# Designing a minibinder against ElbB

The target is the bacterial isoprenoid biosynthesis glyoxalase ElbB: MPRIALVLSGCGFMDGSEIHESVSCLIHLSRHGAEVSCFAPDKPQAAVVNHATGKPAGSESRNVLVESARIARGKIRPLRELRAAGFDAVVFPGGFGAAKNLSNFATAGAACEVDADTARAIKEFHAAGKPVGLCCIAPVLAARVLGTKAGGPGVSVTVGNDEGVAKAIVGMGSTHADRAVNQSHIDVRNRVVTAPAYMYGDAPVHDVFDGIGEMIDGVIERVTAAASTRGQSRSSRFVSSADDPYFTYHPPGGSD

The starting design is a 64-residue minibinder: MNLSRDELEHLVDIFLFFWKPQAGGNPDYFDLLVEESRRYFEDNGITEEDFEEFLRILRRRAAE

Co-folded model of the target and the binder:
Amino acid sequence: MPRIALVLSGCGFMDGSEIHESVSCLIHLSRHGAEVSCFAPDKPQAAVVNHATGKPAGSESRNVLVESARIARGKIRPLRELRAAGFDAVVFPGGFGAAKNLSNFATAGAACEVDADTARAIKEFHAAGKPVGLCCIAPVLAARVLGTKAGGPGVSVTVGNDEGVAKAIVGMGSTHADRAVNQSHIDVRNRVVTAPAYMYGDAPVHDVFDGIGEMIDGVIERVTAAASTRGQSRSSRFVSSADDPYFTYHPPGGSD
Amino acid sequence: MNLSRDELEHLVDIFLFFWKPQAGGNPDYFDLLVEESRRYFEDNGITEEDFEEFLRILRRRAAE
């Protein structure tokens, strides 16, 4: 059973996590039989936006974790508690919260800084050889944290075909590949899987859902492959008999 | 500190990315983003002259 961390950045695309993308991640992970644990920073939201009007609610304050709990159906933990050792992969849906609450990308562009717990999580999963999935604007987080400007190896990501954001990614010492809304992009060496999602803001929701599905499939395939390699190369028993990997584990030639 | 013209143009590109998809460039959301950018410039010691140049470029490009 894959154990997947899902990192949320609030609730609503203008000031938090994109709800369609977050739910698409949850649905695809559920179809894979994954055990999902939600995390978000326990900190003030950078902005509060009335999504019905598009107007800022400057006198209101909200907490990123508290708002993220709306998506998680109340089952959520502070991001500071996330450690790579407890999970097989981590996934970051988009929304402007990735660029405002998990980083300051929305104002700093290529010179952005990433939230300390977010940066730590990305580094820990990457160093452990565990996949990182990111969609929409969220790939800029990995591009920054693992970019050559931060002393990282540089990672290949997609944000669809947006030239300005792609230029920022290159400026962080990472690379960009153009992808369609229903596609994902895989950096095989770094085990980073990305999808454009609502970088195509007018796309039908089912195309966004399908593209996120490709990203989640790529993440789960890497989790399952790592479990098979451990079972083959270690003297220890299977990872856990209670975690039978039957849901995505079919021999070649079987139907998935 | 001072930003090059290329750096100012880059920040305008990023600003417009976050503004334009929102309800076809919502004016109230534009003002929110300007306030956030002003705070970023102030917090990083970027000059008021550079912020005014950023706004000048931004307003011209947003009107296009």

The site on ElbB is built largely from loops. It offers a hydrophobic patch around F96, A99, F105, A106, I137 and V165, along with the charged side chains of K55, K100 and D162. The binder lays helix 1 across the patch and runs helix 2 past target K55, P56 and K100. All structures and effects here are predictions, and real binding may differ.

1. What happens with F17K+N26D, in helix 1 and the loop after it? Predicted affinity falls sharply. Binder F17 rests against target I137, D162, V165 and M199; lysine forms a salt bridge with D162 and still reaches V165, but gives up I137 and M199. Binder N26 hydrogen-bonds to the backbone of target T53, whereas aspartate lies against K55 instead. The binder also shifts, rearranging other contacts. The salt bridge apparently cannot repay these losses, though the cost of each substitution is unknown.

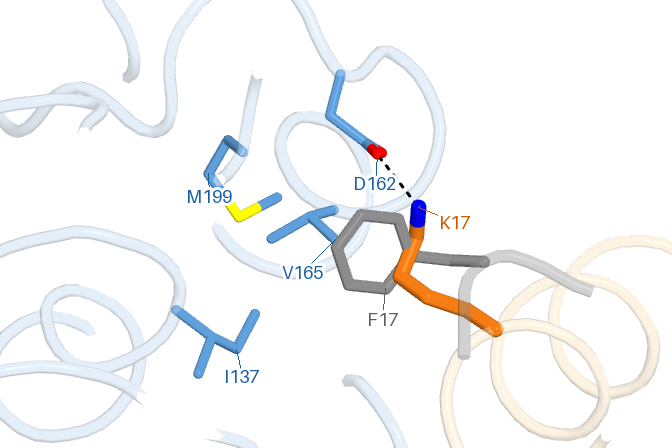
F17K beside target I137, D162, V165 and M199, with the old side chain in gray, the new one in orange and target residues in blue. Throughout, dashed lines are the polar contacts of just the one model drawn; the text follows the consensus of the predictions, so the two can differ.

2. How does E36Y fare in helix 2? It is predicted to weaken binding greatly. Binder E36 forms a salt bridge with target K100, and with tyrosine there the binder has no reliable placement. A neutral ring probably cannot replace the negative charge facing that lysine.

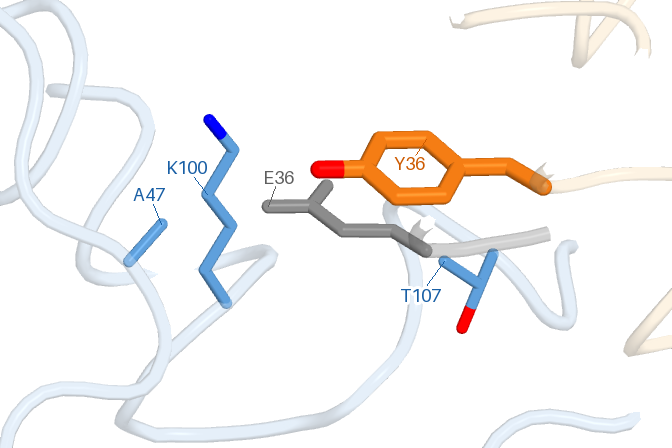
E36Y with target A47, K100 and T107.

3. What of F17L+F18W, neighbors in helix 1? The modelled interface deteriorates badly. Binder F18 normally nestles among target F96, A99, F105, A106 and I137, with F17 covering the adjacent surface. The variant's docking is too uncertain to yield new contacts. Shrinking one side chain while enlarging the other may spoil the fit, even though both remain hydrophobic.

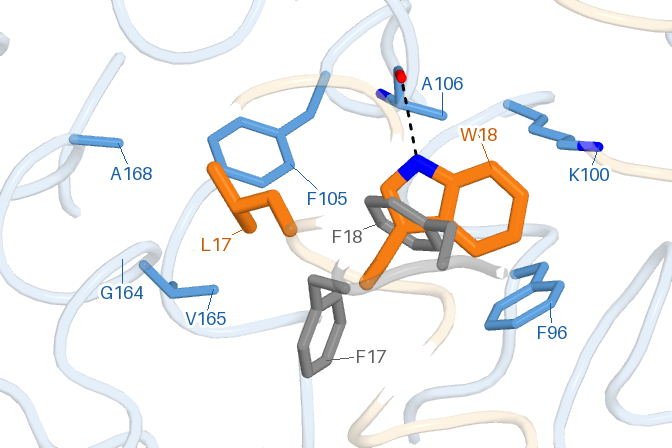
F17L+F18W with target F96, K100, F105, A106 and V165.

4. And F18Y, which adds a single hydroxyl? Predicted binding is greatly reduced, and no dependable complex emerges. The target residues around binder F18 are nonpolar, so a likely cause is the cost of burying a polar group without a hydrogen-bond partner. The extra length may matter too.

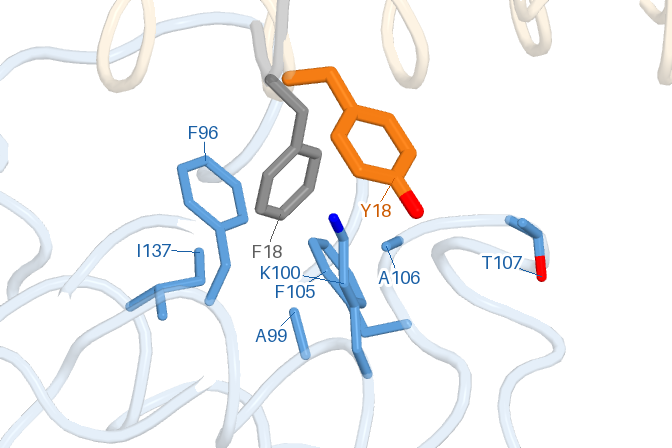
F18Y among target F96, A99, F105, A106 and I137.

5. What follows from Y29E+E36D in helix 2? Predicted affinity falls steeply. Binder Y29 touches target M14, V49 and F96 and hydrogen-bonds to K100, the partner of binder E36. Two acids might seem suited to a lysine, yet the variant finds no convincing position. Losing the ring, shortening the reach at position 36, or both could be responsible.

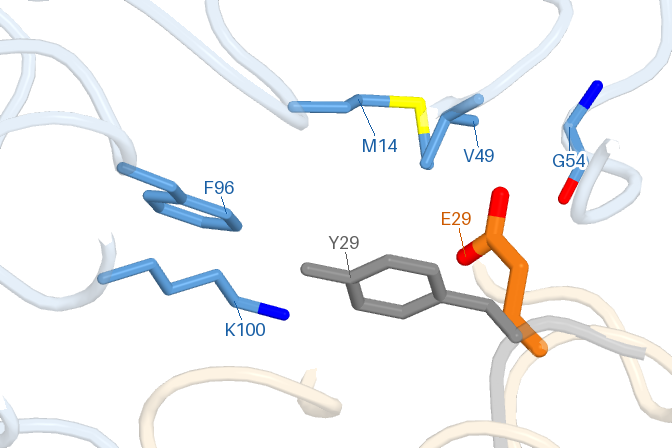
Y29E, overlaid on the earlier design's pose, with target M14, V49, F96 and K100.

6. Does L32I, an exchange of isomers in helix 2, make a difference? It is predicted to diminish binding severely. Binder L32 leans on target P56, while the isoleucine variant cannot be placed with confidence. Isoleucine branches closer to the backbone, which may suit both the helix and this surface less well.

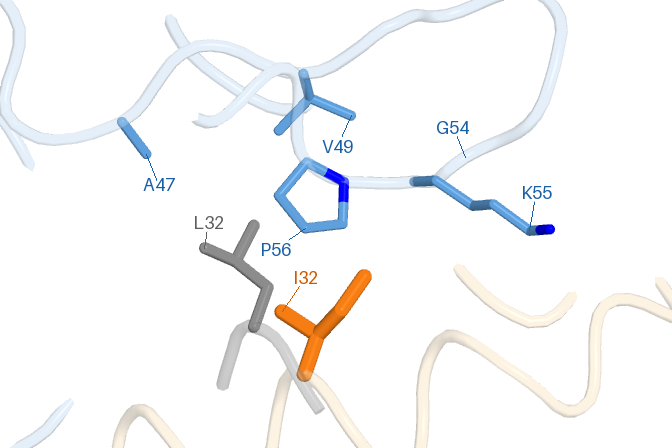
L32I near target A47, V49, K55 and P56.

7. What about L11V+F18Y+Y40D, spanning helices 1 and 2? Predicted binding is again much reduced. In the starting design, binder L11 meets target A108, and binder Y40 meets T107 and A108; the variant gives no trustworthy contacts to compare. Since F18Y is damaging alone, we learn little about the other two substitutions. The starting design remains the current lead.

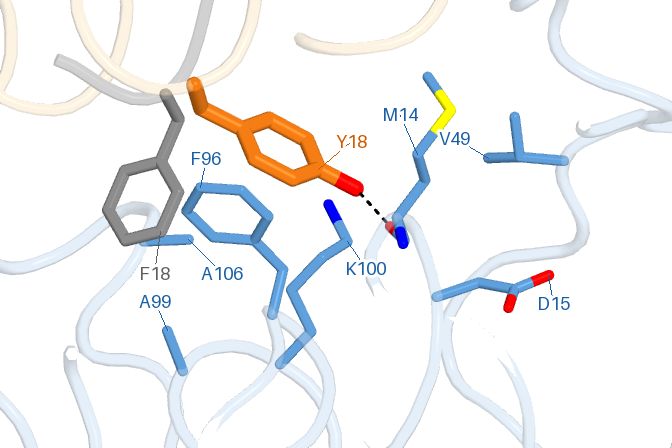
F18Y with target M14, V49, F96, A99, K100 and A106.

8. Where does L33Q+D50S, in helices 2 and 3, take us? Predicted binding is improved, and this variant becomes the current lead. Binder residue 33 only grazes target K100, as leucine or glutamine, and residue 50 has no lasting contact with ElbB in either form. The contacts do not explain the gain, and neither substitution can claim it alone.

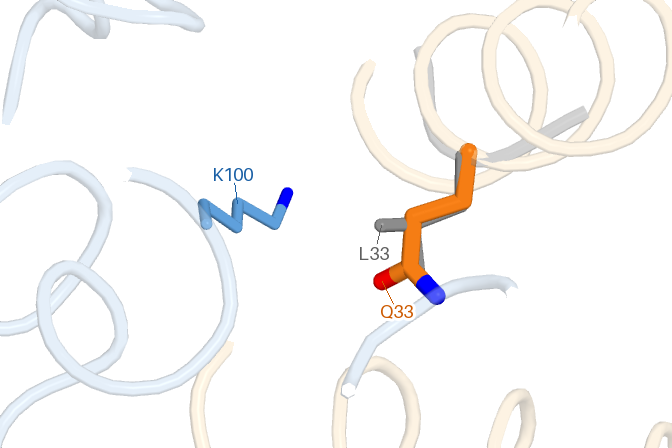
L33Q beside target K100.

9. What does T47D do in a binder loop? Predicted binding is essentially unchanged. Neither threonine nor aspartate engages the target consistently, so the added charge seems to matter little. The current lead keeps T47.

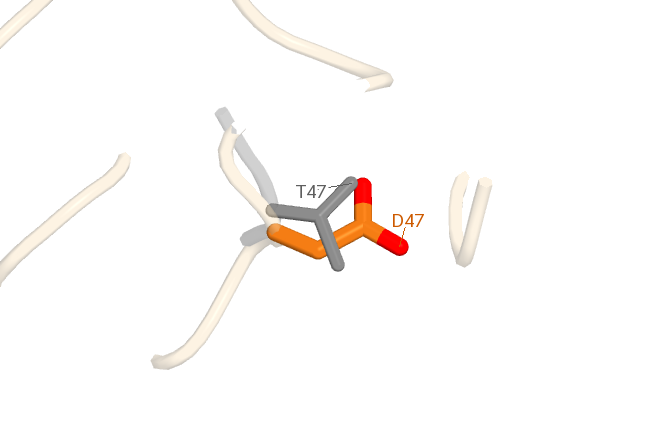
T47D, with no target residue near enough to show.

10. How about N2S, in the loop at the binder's N terminus? Predicted affinity rises, and N2S joins L33Q+D50S in the current lead. Neither side chain holds a contact with ElbB. Elsewhere, binder Q22 loses a contact with target F13, which offers no evident reason for the improvement.

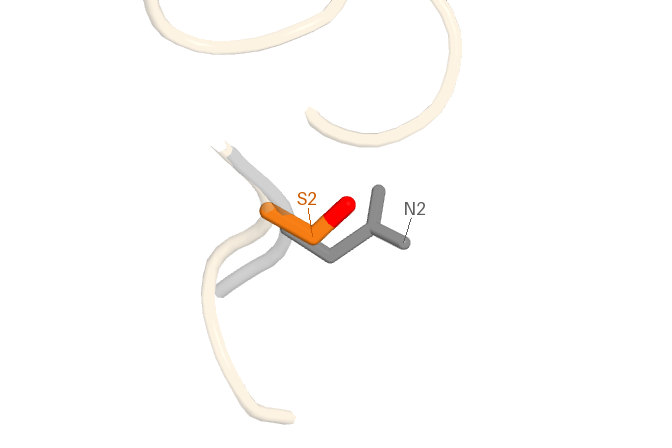
N2S, with no target residue close enough to draw.

11. What if helix 2 takes E36P? The modelled interface deteriorates drastically, leaving the binder's position uncertain. Proline cannot form the salt bridge to target K100, and it lacks the backbone hydrogen that a helix uses for bonding. With tyrosine also faring poorly here, lost charge is a plausible common cause, perhaps compounded by a distorted helix.

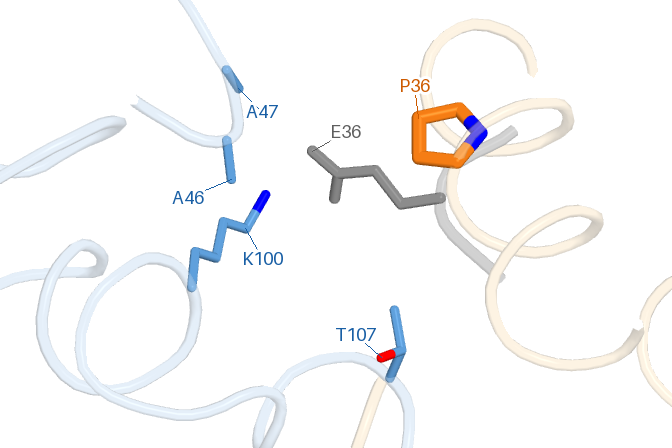
E36P, superimposed on the earlier design's pose, with target A46, A47, K100 and T107.

12. How does the design respond to F18K+L32W? This pair is predicted to weaken binding substantially, and no clear docking results. In the current lead, binder F18 occupies the hydrophobic patch and L32 touches target A47 and P56. Putting a charge into the patch is probably costly, in keeping with F18Y, but the tryptophan may contribute.

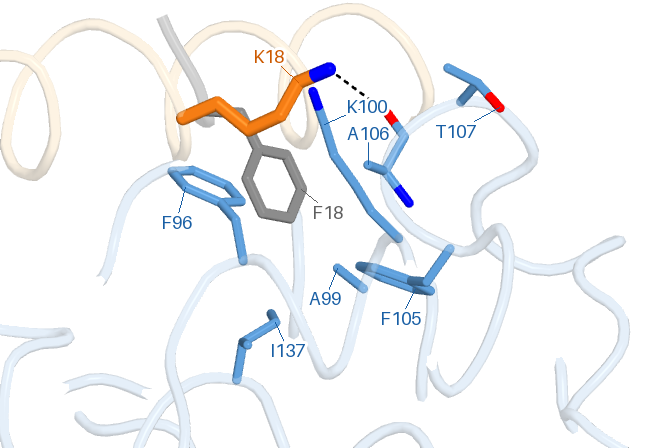
F18K among target F96, A99, F105, A106 and I137.

13. What, then, does L32W do alone? Predicted binding is reduced, though less severely, suggesting that F18K adds harm of its own. Tryptophan keeps leucine's contacts with target A47 and P56, but binder Q22 and Y29 both lose touch with target F96. The bulky double ring may fit locally at the expense of packing nearby. The current lead retains L32.

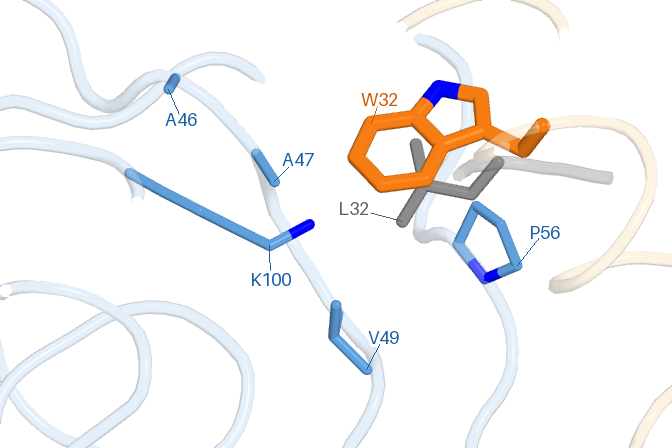
L32W with target A46, A47, V49, P56 and K100.

14. What comes of Y29F+Q33L in helix 2? Predicted affinity falls a long way, and the variant, which has no reliable bound arrangement, is dropped. Phenylalanine keeps the ring of binder Y29 but lacks the hydroxyl that bonds to target K100. Q33L restores a leucine that the starting design accommodates, so suspicion rests on the missing hydrogen bond, although the two effects are not separated.

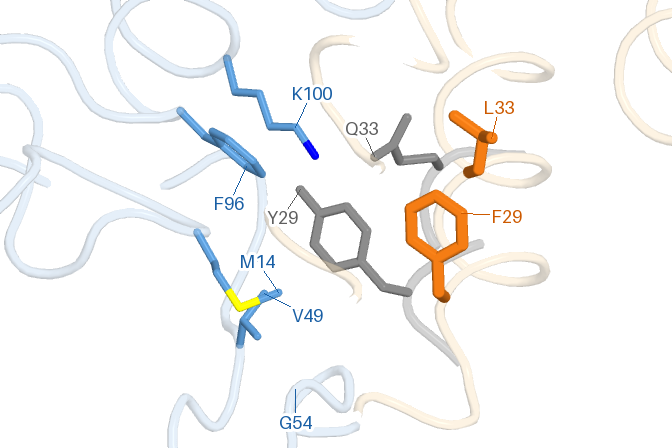
Y29F+Q33L, overlaid on the earlier design's pose, with target M14, V49, F96 and K100.

15. What happens with P21G+L32F+T47D, in helix 1, helix 2 and a loop? The combination is predicted to boost binding, and all three substitutions enter the current lead. Binder F32 meets target A47 and P56 just as leucine does, while residues 21 and 47 make no persistent contact before or after. A single flat ring may sit well against the target's proline, or removing the binder's proline may relax helix 1. T47D is neutral alone in an earlier background, but the credit cannot be assigned with certainty.

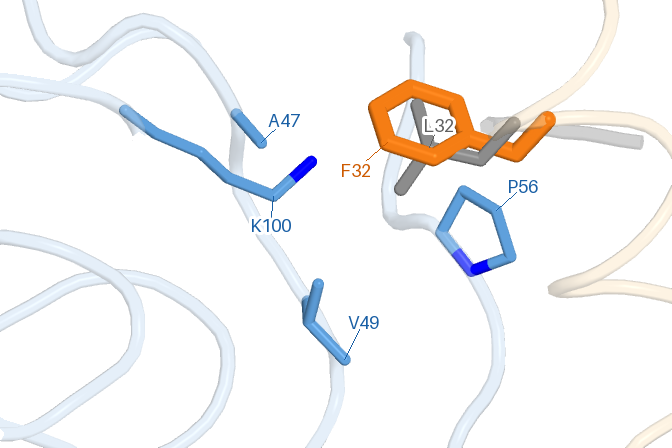
L32F with target A47, V49, P56 and K100.

The best design overall carries N2S+P21G+L32F+L33Q+T47D+D50S. Its interface is modelled with confidence, and its predicted binding is greatly improved over the start.

Its sequence is: MSLSRDELEHLVDIFLFFWKGQAGGNPDYFDFQVEESRRYFEDNGIDEESFEEFLRILRRRAAE

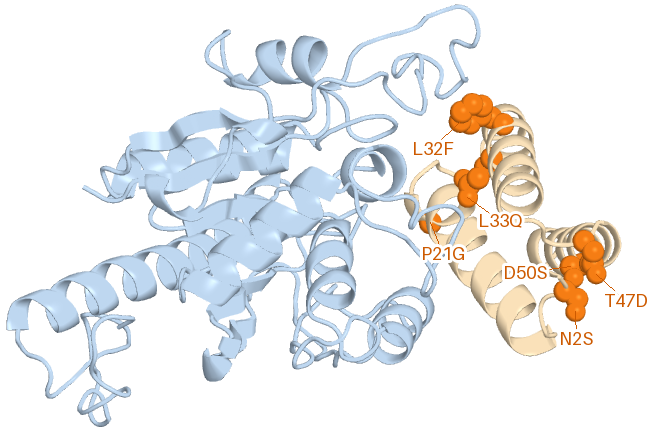
The final complex, with ElbB in pale blue, the binder in pale orange and side chains that differ from the start as orange spheres.

So what does ElbB want from a binder? On helix 1, the predictions favor closely fitting hydrophobic side chains. The clearest case is F18, set among target F96, A99, F105, A106 and I137. Binder F17 extends that surface toward target V165 and M199, though it is changed only in combination. Binder H10, L11 and I14 also line the interface, as do Q22, N26, D28 and Y40, but their individual importance is untested.

On helix 2, the predictions favor polar partners for target K100: glutamate at 36 for the salt bridge and, less certainly, tyrosine at 29 for both a ring and a hydrogen bond. At binder position 32, facing target A47 and P56, they accept leucine or phenylalanine and disfavor isoleucine and tryptophan. They also argue against a hydroxyl or charge at 18, and against tyrosine or proline at 36. Every predicted gain leaves binder F17, F18, Y29 and E36 intact and includes substitutions at or beyond the edge of the interface.